The target is a peptidyl-prolyl cis-trans isomerase from a Gemmatimonadota bacterium.

Target sequence: MKPTRRGVSLSVAVALAIAACGDDVTGPQNPEDVTFAAALGINLSAMTKLPSGVYIQTVTEGTGGQLIANNLFVADYKGWFSNGTLFDSGRLEGFRLSEMIPGFTGGAIGMRTGEVRKIVAPSVLGYGGNPPRDSGIPPNAVLVFEVTLIQISP

Starting nanobody, numbered sequentially along its chain: EVQLVESGGGLVQPGGSLRLSCAASGRTISSYNMGWFRQAPGQEREFVALIRSEGGSTDYSDSAKGRFTISRDNAKNTVYLQMNSLKPEDTGVYFCAAIEIYAFPKYYWGQGTQVTVSS

Predicted structure:
């Protein structure tokens, strides 16, 4: 959990009321609907918007064949919420790309080995309105990933 | 917390066979994807084989296809790797992994068992 807003409640003489964090996420959220923490370095106008609504940007070019959904792959990743909170990082290995959440899968299609790619996924292509209990993932979260593709296996 | 202990490694000649075992405790493996990974000296750990909890489907690295077979016995809480037609490049420490996908993959690793293929 990270606070995103501070506010002053108007009206009664009681002490300052803090504007609620995340209250504005009662339904699906798109990358265009959220403000990204500056540290994430997200500029949607500099990214490619896929038909699905996922945004991608190649940070480092790769070489060789392109990753497809049915490939086994090895990649390092970091995942953030739009407010800049890192919610996970690690190495993915022993999975087919199609086994990841739809926004990750769709954003990583076409990566080549050695490529570093930023991916911004609409909430419906992430965990939607009902993320796993006790995961720490807010409902309707837009997700930001940075993925380094290490290996593609057929 | 699932705990994994590998066994069955050893020294074998090229062309030989070994069967690795991974005994699990603390939790049953029935709900986990189970995998074998290996690490040669000076190399990063690499994927070898996976057997999924649902449906029991399997996947193998290119180097393992056709020579290695992963299997599981949920009643014995144990995973196996049958390795046939072994080559010197198969030398390394073999790790069993239990893999849980809650929000993201989490890996629980064994201590590893050494496999050495040399004449």
């Amino acid at each position: 959990m990270k606070p995103t807003r501070r506010g002053v409640s108007l009206s009664v003489a009681v002490a300052l009321a803090i504007a609620a964090c995340g209250d504005d996420v009662t339904g699906p959220q798109n990358p265009e609907d959220v403000t990204f923490a500056a540290a994430l370095g997200i500029n949607l106008s500099a990214m490619t918007k896929l038909p699905s609504g996922v945004y991608i940007q190649t940070v480092t070019e790769g070489t060789g064949g392109q990753l497809i959904a049915n490939n086994l792959f090895v990649a390092d990743y970091k995942g953030w919420f739009s407010n800049g909170t890192l919610f996970d990082s690690g190495r993915l290995e022993g999975f087919r790309l199609s086994e990841m959440i739809p926004g990750f899968t769709g954003g990583a299609i076409g990566m080549r080995t050695g490529e570093v790619r930023k991916i911004v996924a609409p909430s419906v292509l992430g965990y939607g309105g009902n993320p796993p209990r006790d995961s720490g993932i807010p409902p309707n979260a837009v997700l930001v990933f940075e993925v380094t593709l290490i290996q593609i296996s057929p | 917390e699932v705990q994994l202990v590998e066994s069955g490694g050893g020294l074998v000649q090229p062309g030989g066979s070994l069967r690795l075992s991974c005994a699990a405790s603390g939790r049953t493996i029935s709900s986990y994807n189970m995998g074998w990974f290996r690490q040669a000296p000076g190399q990063e750990r690499e994927f070898v084989a996976l057997i999924r909890s649902e449906g029991g489907s399997t996947d193998y690295s290119d180097s393992a296809k056709g020579r290695f077979t992963i299997s599981r016995d949920n009643a014995k809480n144990t995973v196996y790797l049958q390795m046939n037609s072994l080559k010197p490049e198969d030398t390394g420490v073999y790790f069993c992994a239990a893999i849980e996908i809650y929000a993201f993959p989490k890996y629980y690793w064994g201590q590893g068992t050494q496999v050495t293929v040399s004449s």

The structures and binding effects described here are model predictions, and experiments might show something different.

Problem: What does F104P, in the binder's CDR3, do to the starting design?

Solution: Predicted affinity decreases sharply. F104 rests against the target's aromatic Y77, Y127 and F145, whereas the variant cannot be placed reliably on the target. Proline removes the aromatic ring and restricts the backbone, and either could be responsible. The starting design remains the running best.

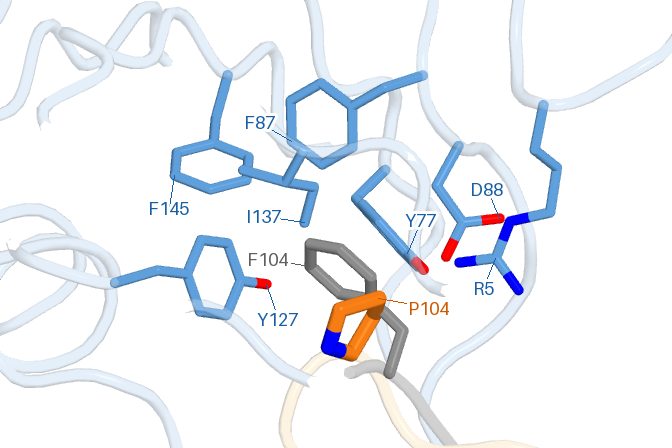
F104P near target Y77, Y127 and F145, with the old side chain gray, the new one orange and target residues blue. Dashes in these pictures mark polar contacts in a single prediction; the text goes by what most predictions agree on, which may be fewer bonds.

Problem: How does the binder fare with D59Y in CDR2 and A103V in CDR3?

Solution: It scores far below the running best. Binder D59 touches target L72 and forms a salt bridge with target R96, while A103 lies against target P132. The variant has no dependable binding position. Tyrosine cannot replace the negative charge, a plausible cost, though the branched valine may also fit poorly.

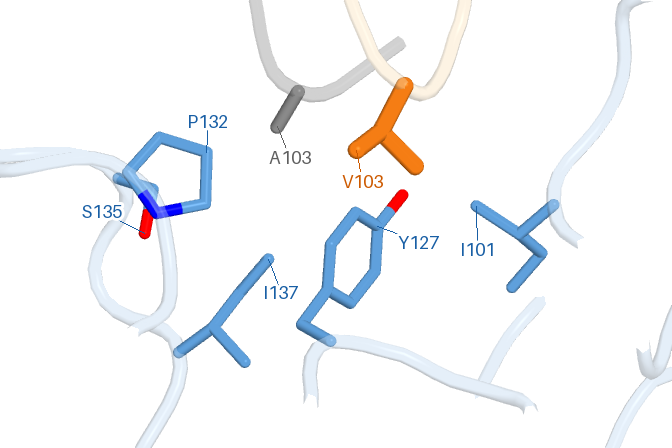
A103V, overlaid on the earlier pose, near target Y127, P132 and I137.

Problem: What follows from R52H in CDR2 together with Y102W in CDR3?

Solution: The calculation strongly disfavors the pair. Binder R52 forms a salt bridge with target E99, despite lying near the like-charged target R96, and Y102 leans on target P132. No convincing complex emerges for the variant. Histidine, shorter and mostly neutral, probably gives up the bridge, but tryptophan's effect cannot be separated out.

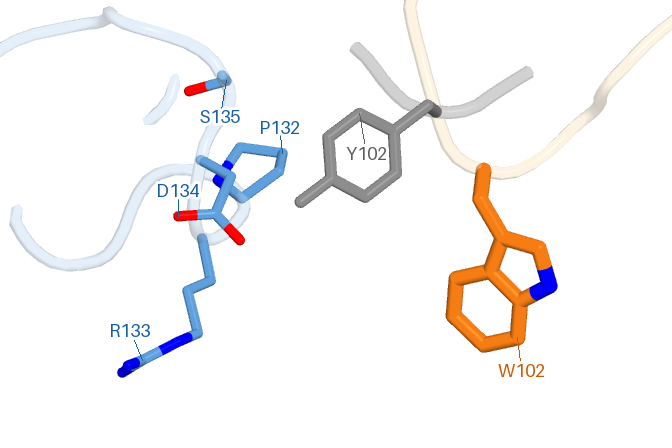
Y102W, superimposed on the earlier pose, beside target P132, R133, D134 and S135.

Problem: What happens when two CDR3 neighbors change together, as A103P and F104Y?

Solution: Predicted affinity increases, and this variant becomes the running best. P103 keeps alanine's contact with target P132, adds packing against target Y127 and I137, and hydrogen-bonds through its backbone to Y127. Y104 leaves the target's Y77, Y127 and F145 for its F87, D88 and I137, while binder Y102 also reaches target Y127. Proline may brace the loop in a useful shape, and tyrosine may suit a partly polar patch, but neither is tested alone.

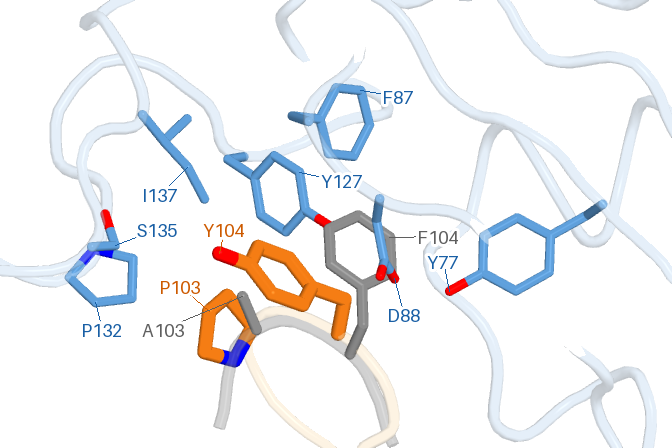
A103P and F104Y among target F87, D88, Y127, P132 and I137.

Problem: With P103 and Y104 in place, how do the CDR3 mutations Y104P and Y107N compare?

Solution: The variant scores far below the running best. Y104 covers target F87, D88 and I137, while Y107 packs against target E93 and F95 and hydrogen-bonds to the E93 backbone. With both replaced, the binder's placement becomes uncertain. Losing both rings plausibly strips away too much of the loop's contact surface.

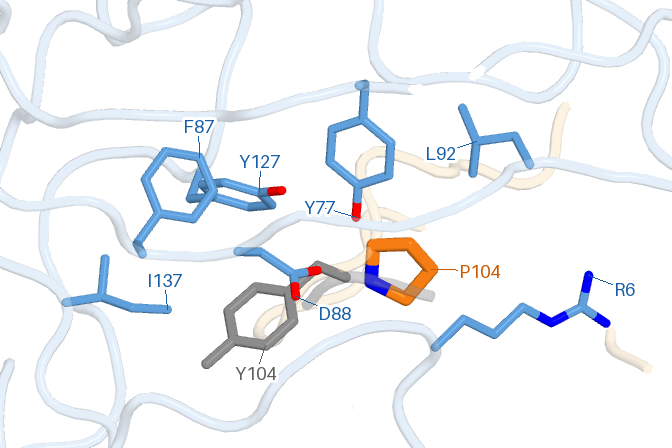
Y104P with target Y77, F87, D88 and I137.

Problem: What is the effect of I101F and Y107W, both in the binder's CDR3?

Solution: Predicted affinity decreases steeply. Binder I101 and Y107 both touch target F95, and Y107 also bonds to the backbone of target E93. The variant yields no trustworthy arrangement. Larger rings might crowd F95, and tryptophan lacks tyrosine's hydroxyl, but these remain guesses.

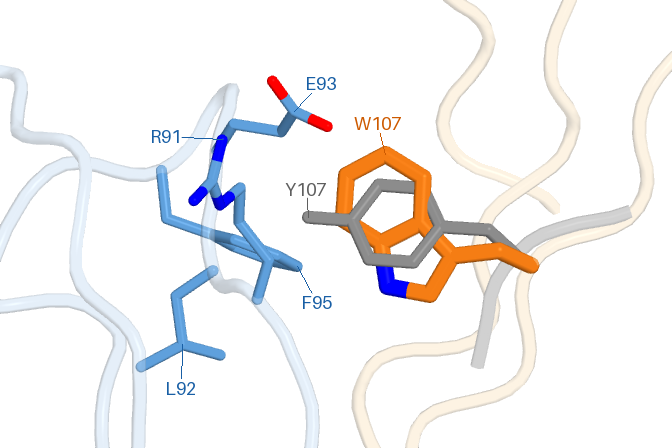
Y107W, laid onto the earlier pose, near target R91, L92, E93 and F95.

Problem: How does the calculation treat L50N in CDR2 combined with Y104Q in CDR3?

Solution: It favors the pair, and both mutations enter the running best. L50 only grazes target G94, whereas N50 hydrogen-bonds to its backbone. Q104 gives up target I137 but stays against target F87 and D88, adding a hydrogen bond to the F87 backbone. Binder Y102 also gains contact with target I101. Amide side chains appear well suited to these exposed backbone groups, although their separate contributions are unknown.

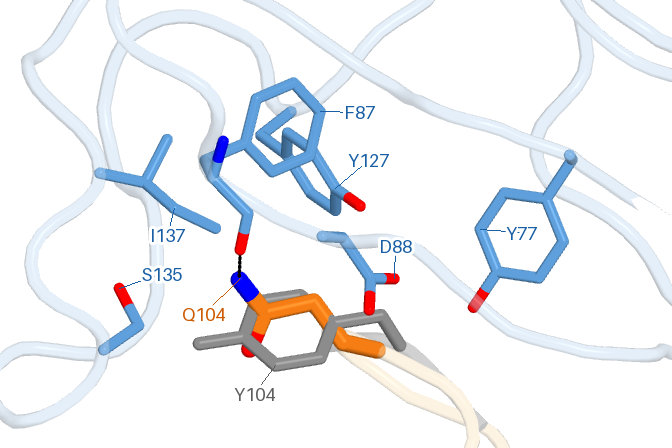
Y104Q beside target F87, D88 and I137.

Problem: Starting from the design with N50 and Q104, what do D59L in CDR2 and Y107M in CDR3 do?

Solution: They bring a large decrease in predicted affinity. Leucine cannot reproduce D59's salt bridge with target R96, and methionine lacks the ring and hydroxyl of Y107, which touches target F95 and bonds to the target E93 backbone. No reliable complex is found, suggesting that hydrophobic bulk is a poor substitute at one or both sites.

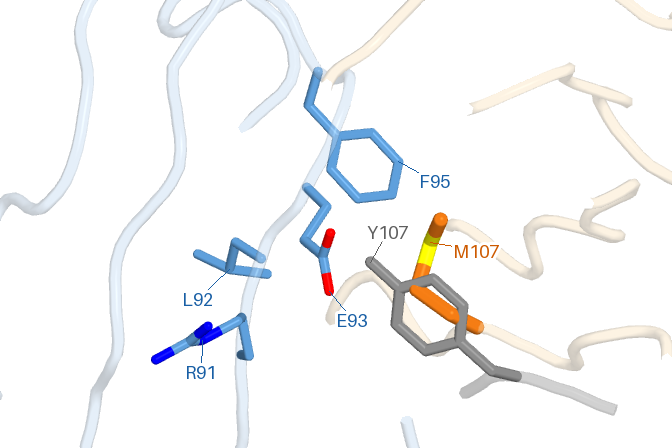
Y107M alongside target R91, L92, E93 and F95.

Problem: Where does the single CDR3 mutation P105I leave the design?

Solution: It scores about level with the running best, which keeps P105. Proline touches target L92. Isoleucine touches target L92 and Y77 and makes a backbone hydrogen bond to target D88, while binder P103 picks up target S135. The added contacts do not explain the flat result, though lost loop rigidity might offset them.

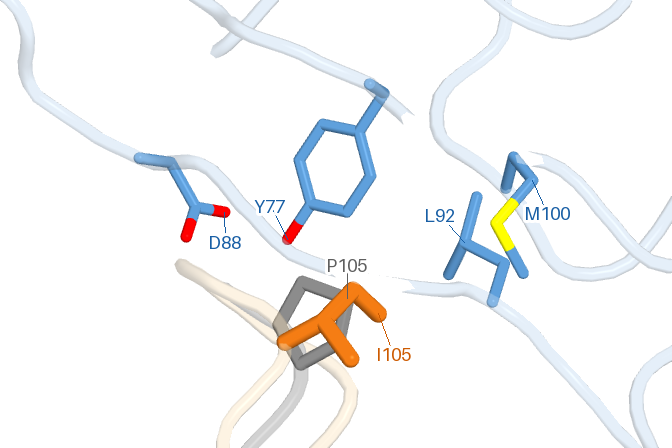
P105I among target Y77, D88, L92 and M100.

Problem: What comes of R52I in CDR2 paired with Y102I in CDR3?

Solution: The variant is heavily disfavored by the calculation. R52 pairs with target E99, and Y102 now spans target I101, Y127 and P132. The modelled variant has no settled position on the target. Isoleucine offers neither a charge nor a broad, flat ring, so either replacement could account for the loss.

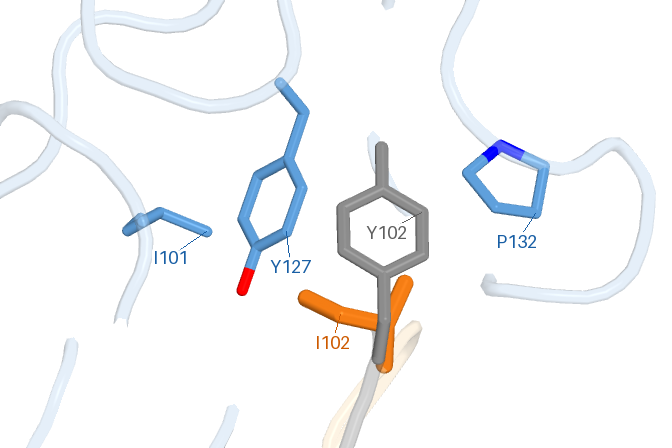
Y102I, overlaid on the earlier pose, with target I101, Y127 and P132.

Problem: How does I101L, in the binder's CDR3, perform on its own?

Solution: It scores above the running best and is carried forward. Isoleucine contacts target F95, while leucine reaches both F95 and target M100. Binder N33 in CDR1 also comes against F95 as binder Y107 loses that contact. The two isomers are the same size, so the gain probably comes from shape: leucine branches farther from the backbone and seems to fit this hydrophobic patch better.

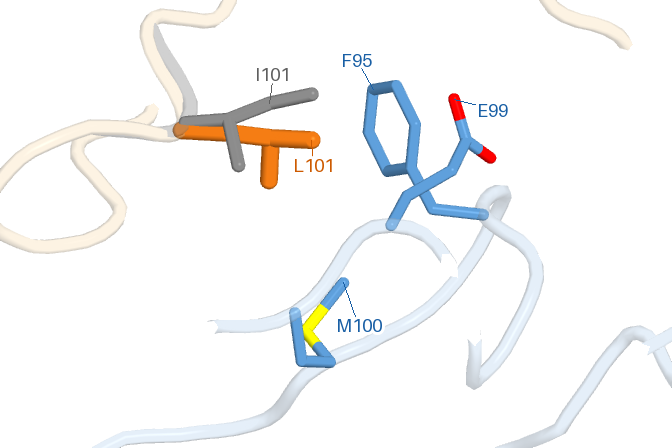
Binder I101L near target F95, E99 and M100.

Problem: With L101 adopted, what results from D59G in CDR2 and Y102F in CDR3?

Solution: Predicted affinity decreases greatly. Glycine removes the side chain that meets target L72 and R96. Phenylalanine drops Y102's hydroxyl but retains a ring that could still meet target I101, Y127 and P132. That makes D59G the likelier culprit on chemical grounds, but the variant gives no credible bound structure to check.

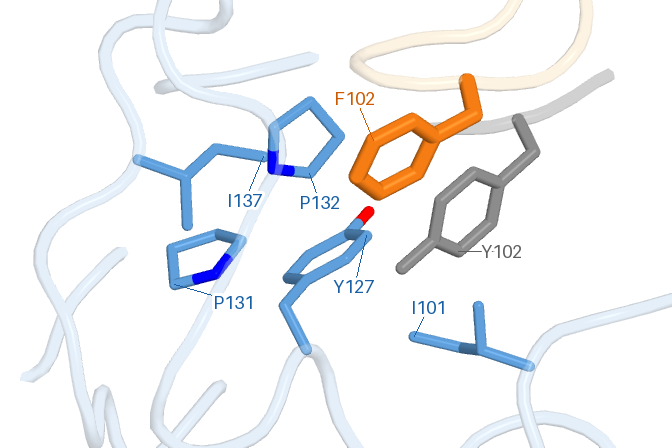
Y102F, superimposed on the earlier pose, near target I101, Y127 and P132.

Problem: How do L101T and Q104F, both in CDR3, affect the prediction?

Solution: The variant scores below the running best. T101 keeps target F95 but loses target M100. F104 retains target F87 and D88 and adds target Y127 and I137, at the expense of the hydrogen bond to the F87 backbone. Elsewhere, binder N33 loses target F95, Y102 loses target I101, and P105 trades target Y77 for F95. The extra aromatic packing apparently fails to cover these losses.

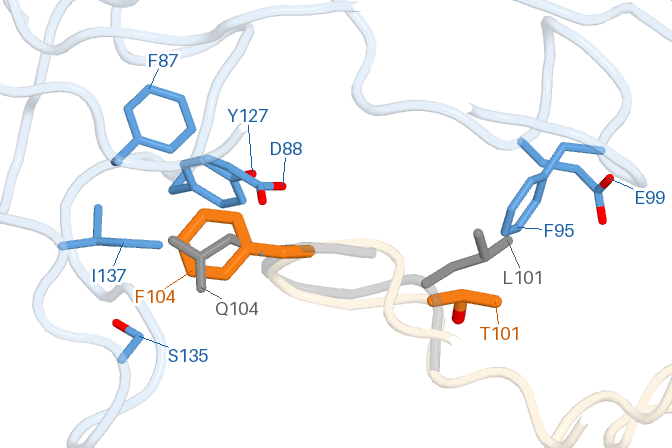
L101T and Q104F with target F87, D88, F95, Y127 and I137.

Problem: What if CDR2 takes both R52H and D59T?

Solution: The calculation disfavors this by a wide margin. Binder R52 and D59 form complementary salt bridges with target E99 and R96, respectively. With largely uncharged replacements, no clear binding mode appears. The paired charges may help orient CDR2, though this variant cannot show which matters more.

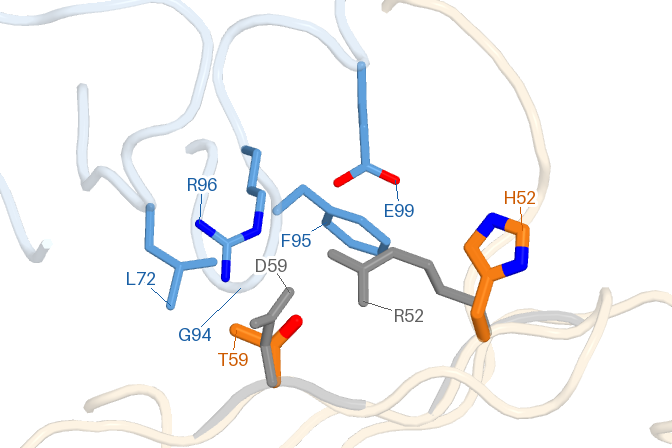
R52H and D59T, laid onto the earlier pose, near target L72, R96 and E99.

Problem: How does R52K in CDR2 fare alongside L101T in CDR3?

Solution: The pair scores far below the running best. K52 preserves the salt bridge with target E99 and no longer sits close to target R96, but binder D59 now approaches the like-charged E99. T101 again loses target M100. The shifts at binder N33, Y102 and P105 seen with L101T and Q104F recur, and Y107 regains target F95. Thinner packing and charge repulsion may both contribute, so keeping a salt bridge is no guarantee.

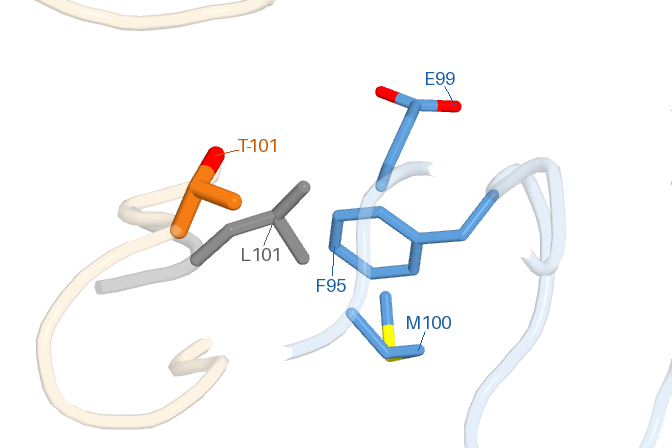
L101T beside target F95, E99 and M100.

Problem: What do R52D in CDR2 and L101V in CDR3 do together?

Solution: Predicted affinity decreases drastically. Aspartate puts a negative charge where R52 pairs with the acidic target E99, and valine is shorter than the leucine that spans target F95 and M100. The binder can no longer be positioned with confidence. Repulsion and reduced reach are both reasonable explanations.

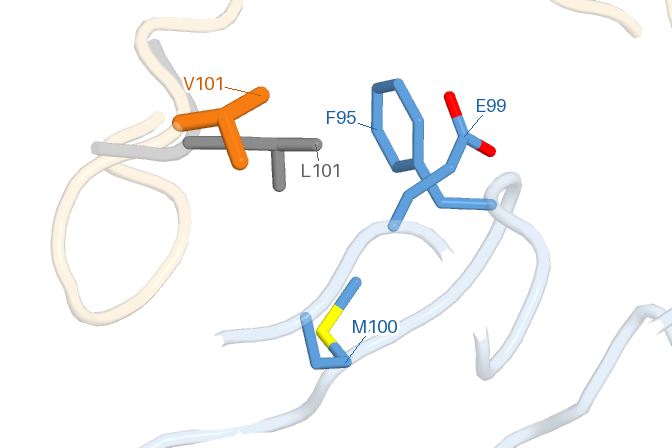
L101V, overlaid on the earlier pose, with target F95, E99 and M100.

Problem: What does Q104W in CDR3 do by itself?

Solution: Predicted affinity is essentially unchanged, and Q104 stays. W104 lies against target F87, D88 and I137, and a hydrogen bond to D88 replaces glutamine's bond to the F87 backbone. The binder also shifts: its F37, F47 and P105 gain target G94, L72 and F95, respectively, while its N33 and I99 lose target F95 and L101 loses target M100. The gains and losses seem to cancel.

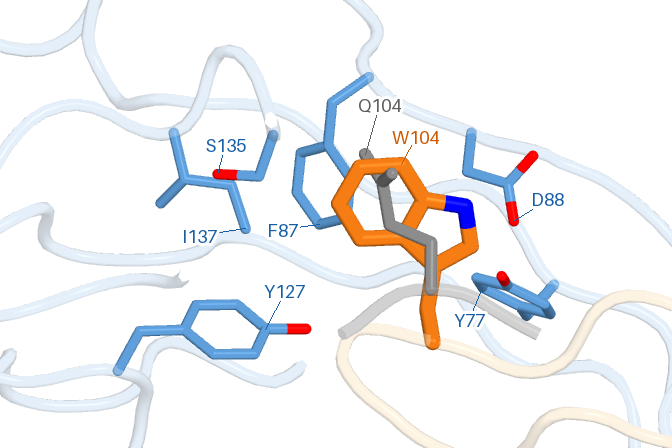
Q104W among target F87, D88, Y127 and I137.

Problem: How does the design respond to N50I in CDR2 and L101F in CDR3?

Solution: The variant is strongly disfavored by the calculation. I50 merely brushes target G94, without N50's hydrogen bond to that backbone. F101 keeps target F95 and M100 and adds target E99, while binder Y102 loses target I101. The missing bond and a bulky ring beside a charged residue may both hurt, but the contacts do not fully explain so large a drop.

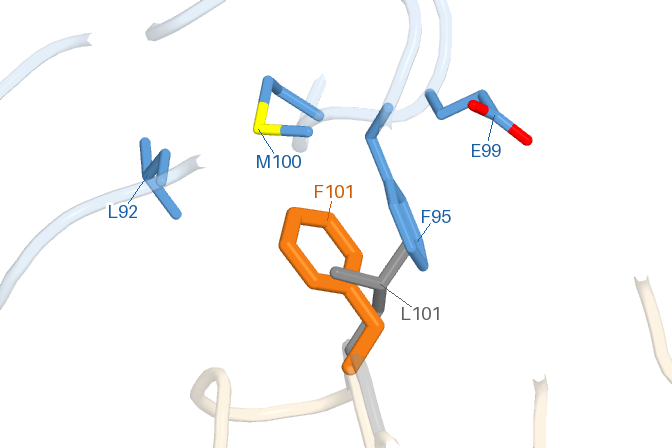
L101F near target L92, F95, E99 and M100.

The best design overall carries L50N, I101L, A103P and F104Q, the last reached by way of tyrosine. It scores far above the starting design, and its interface is predicted with confidence.

Final sequence: EVQLVESGGGLVQPGGSLRLSCAASGRTISSYNMGWFRQAPGQEREFVANIRSEGGSTDYSDSAKGRFTISRDNAKNTVYLQMNSLKPEDTGVYFCAAIELYPQPKYYWGQGTQVTVSS

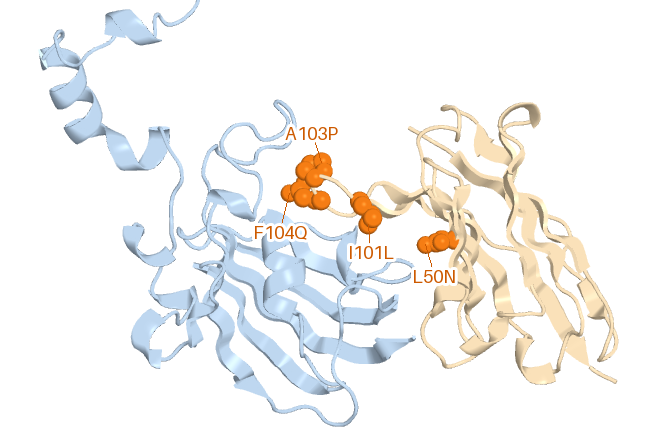
The final complex, with the target pale blue, the binder pale orange and side chains that differ from the start as orange spheres.

Against this target, the predictions favor a polar CDR2 and a closely fitted CDR3. In CDR2, that means an amide at 50 for the backbone of target G94, arginine at 52 for target E99 and aspartate at 59 for target R96. Every variant that changes 52 or 59 scores far lower, though each carries a second mutation. Binder F37 and F47 lie against target E93, E44 pairs with target R91, and N33 and I99 touch target F95, but none of these positions is varied.

In CDR3, the predictions favor leucine at 101 for target F95 and M100, tyrosine at 102 and proline at 103 around target Y127 and P132, and tyrosine at 107 for the backbone of target E93. There is more freedom at 104, where glutamine and tryptophan each offer a hydrogen bond to the target's F87 and D88 patch, and at 105, where proline or isoleucine covers target L92. The clearest thing to avoid is proline at 104. On the less direct evidence of paired mutations, the predictions also argue against removing the CDR2 charges, replacing Y102 or Y107, and putting a smaller or aromatic side chain at 101.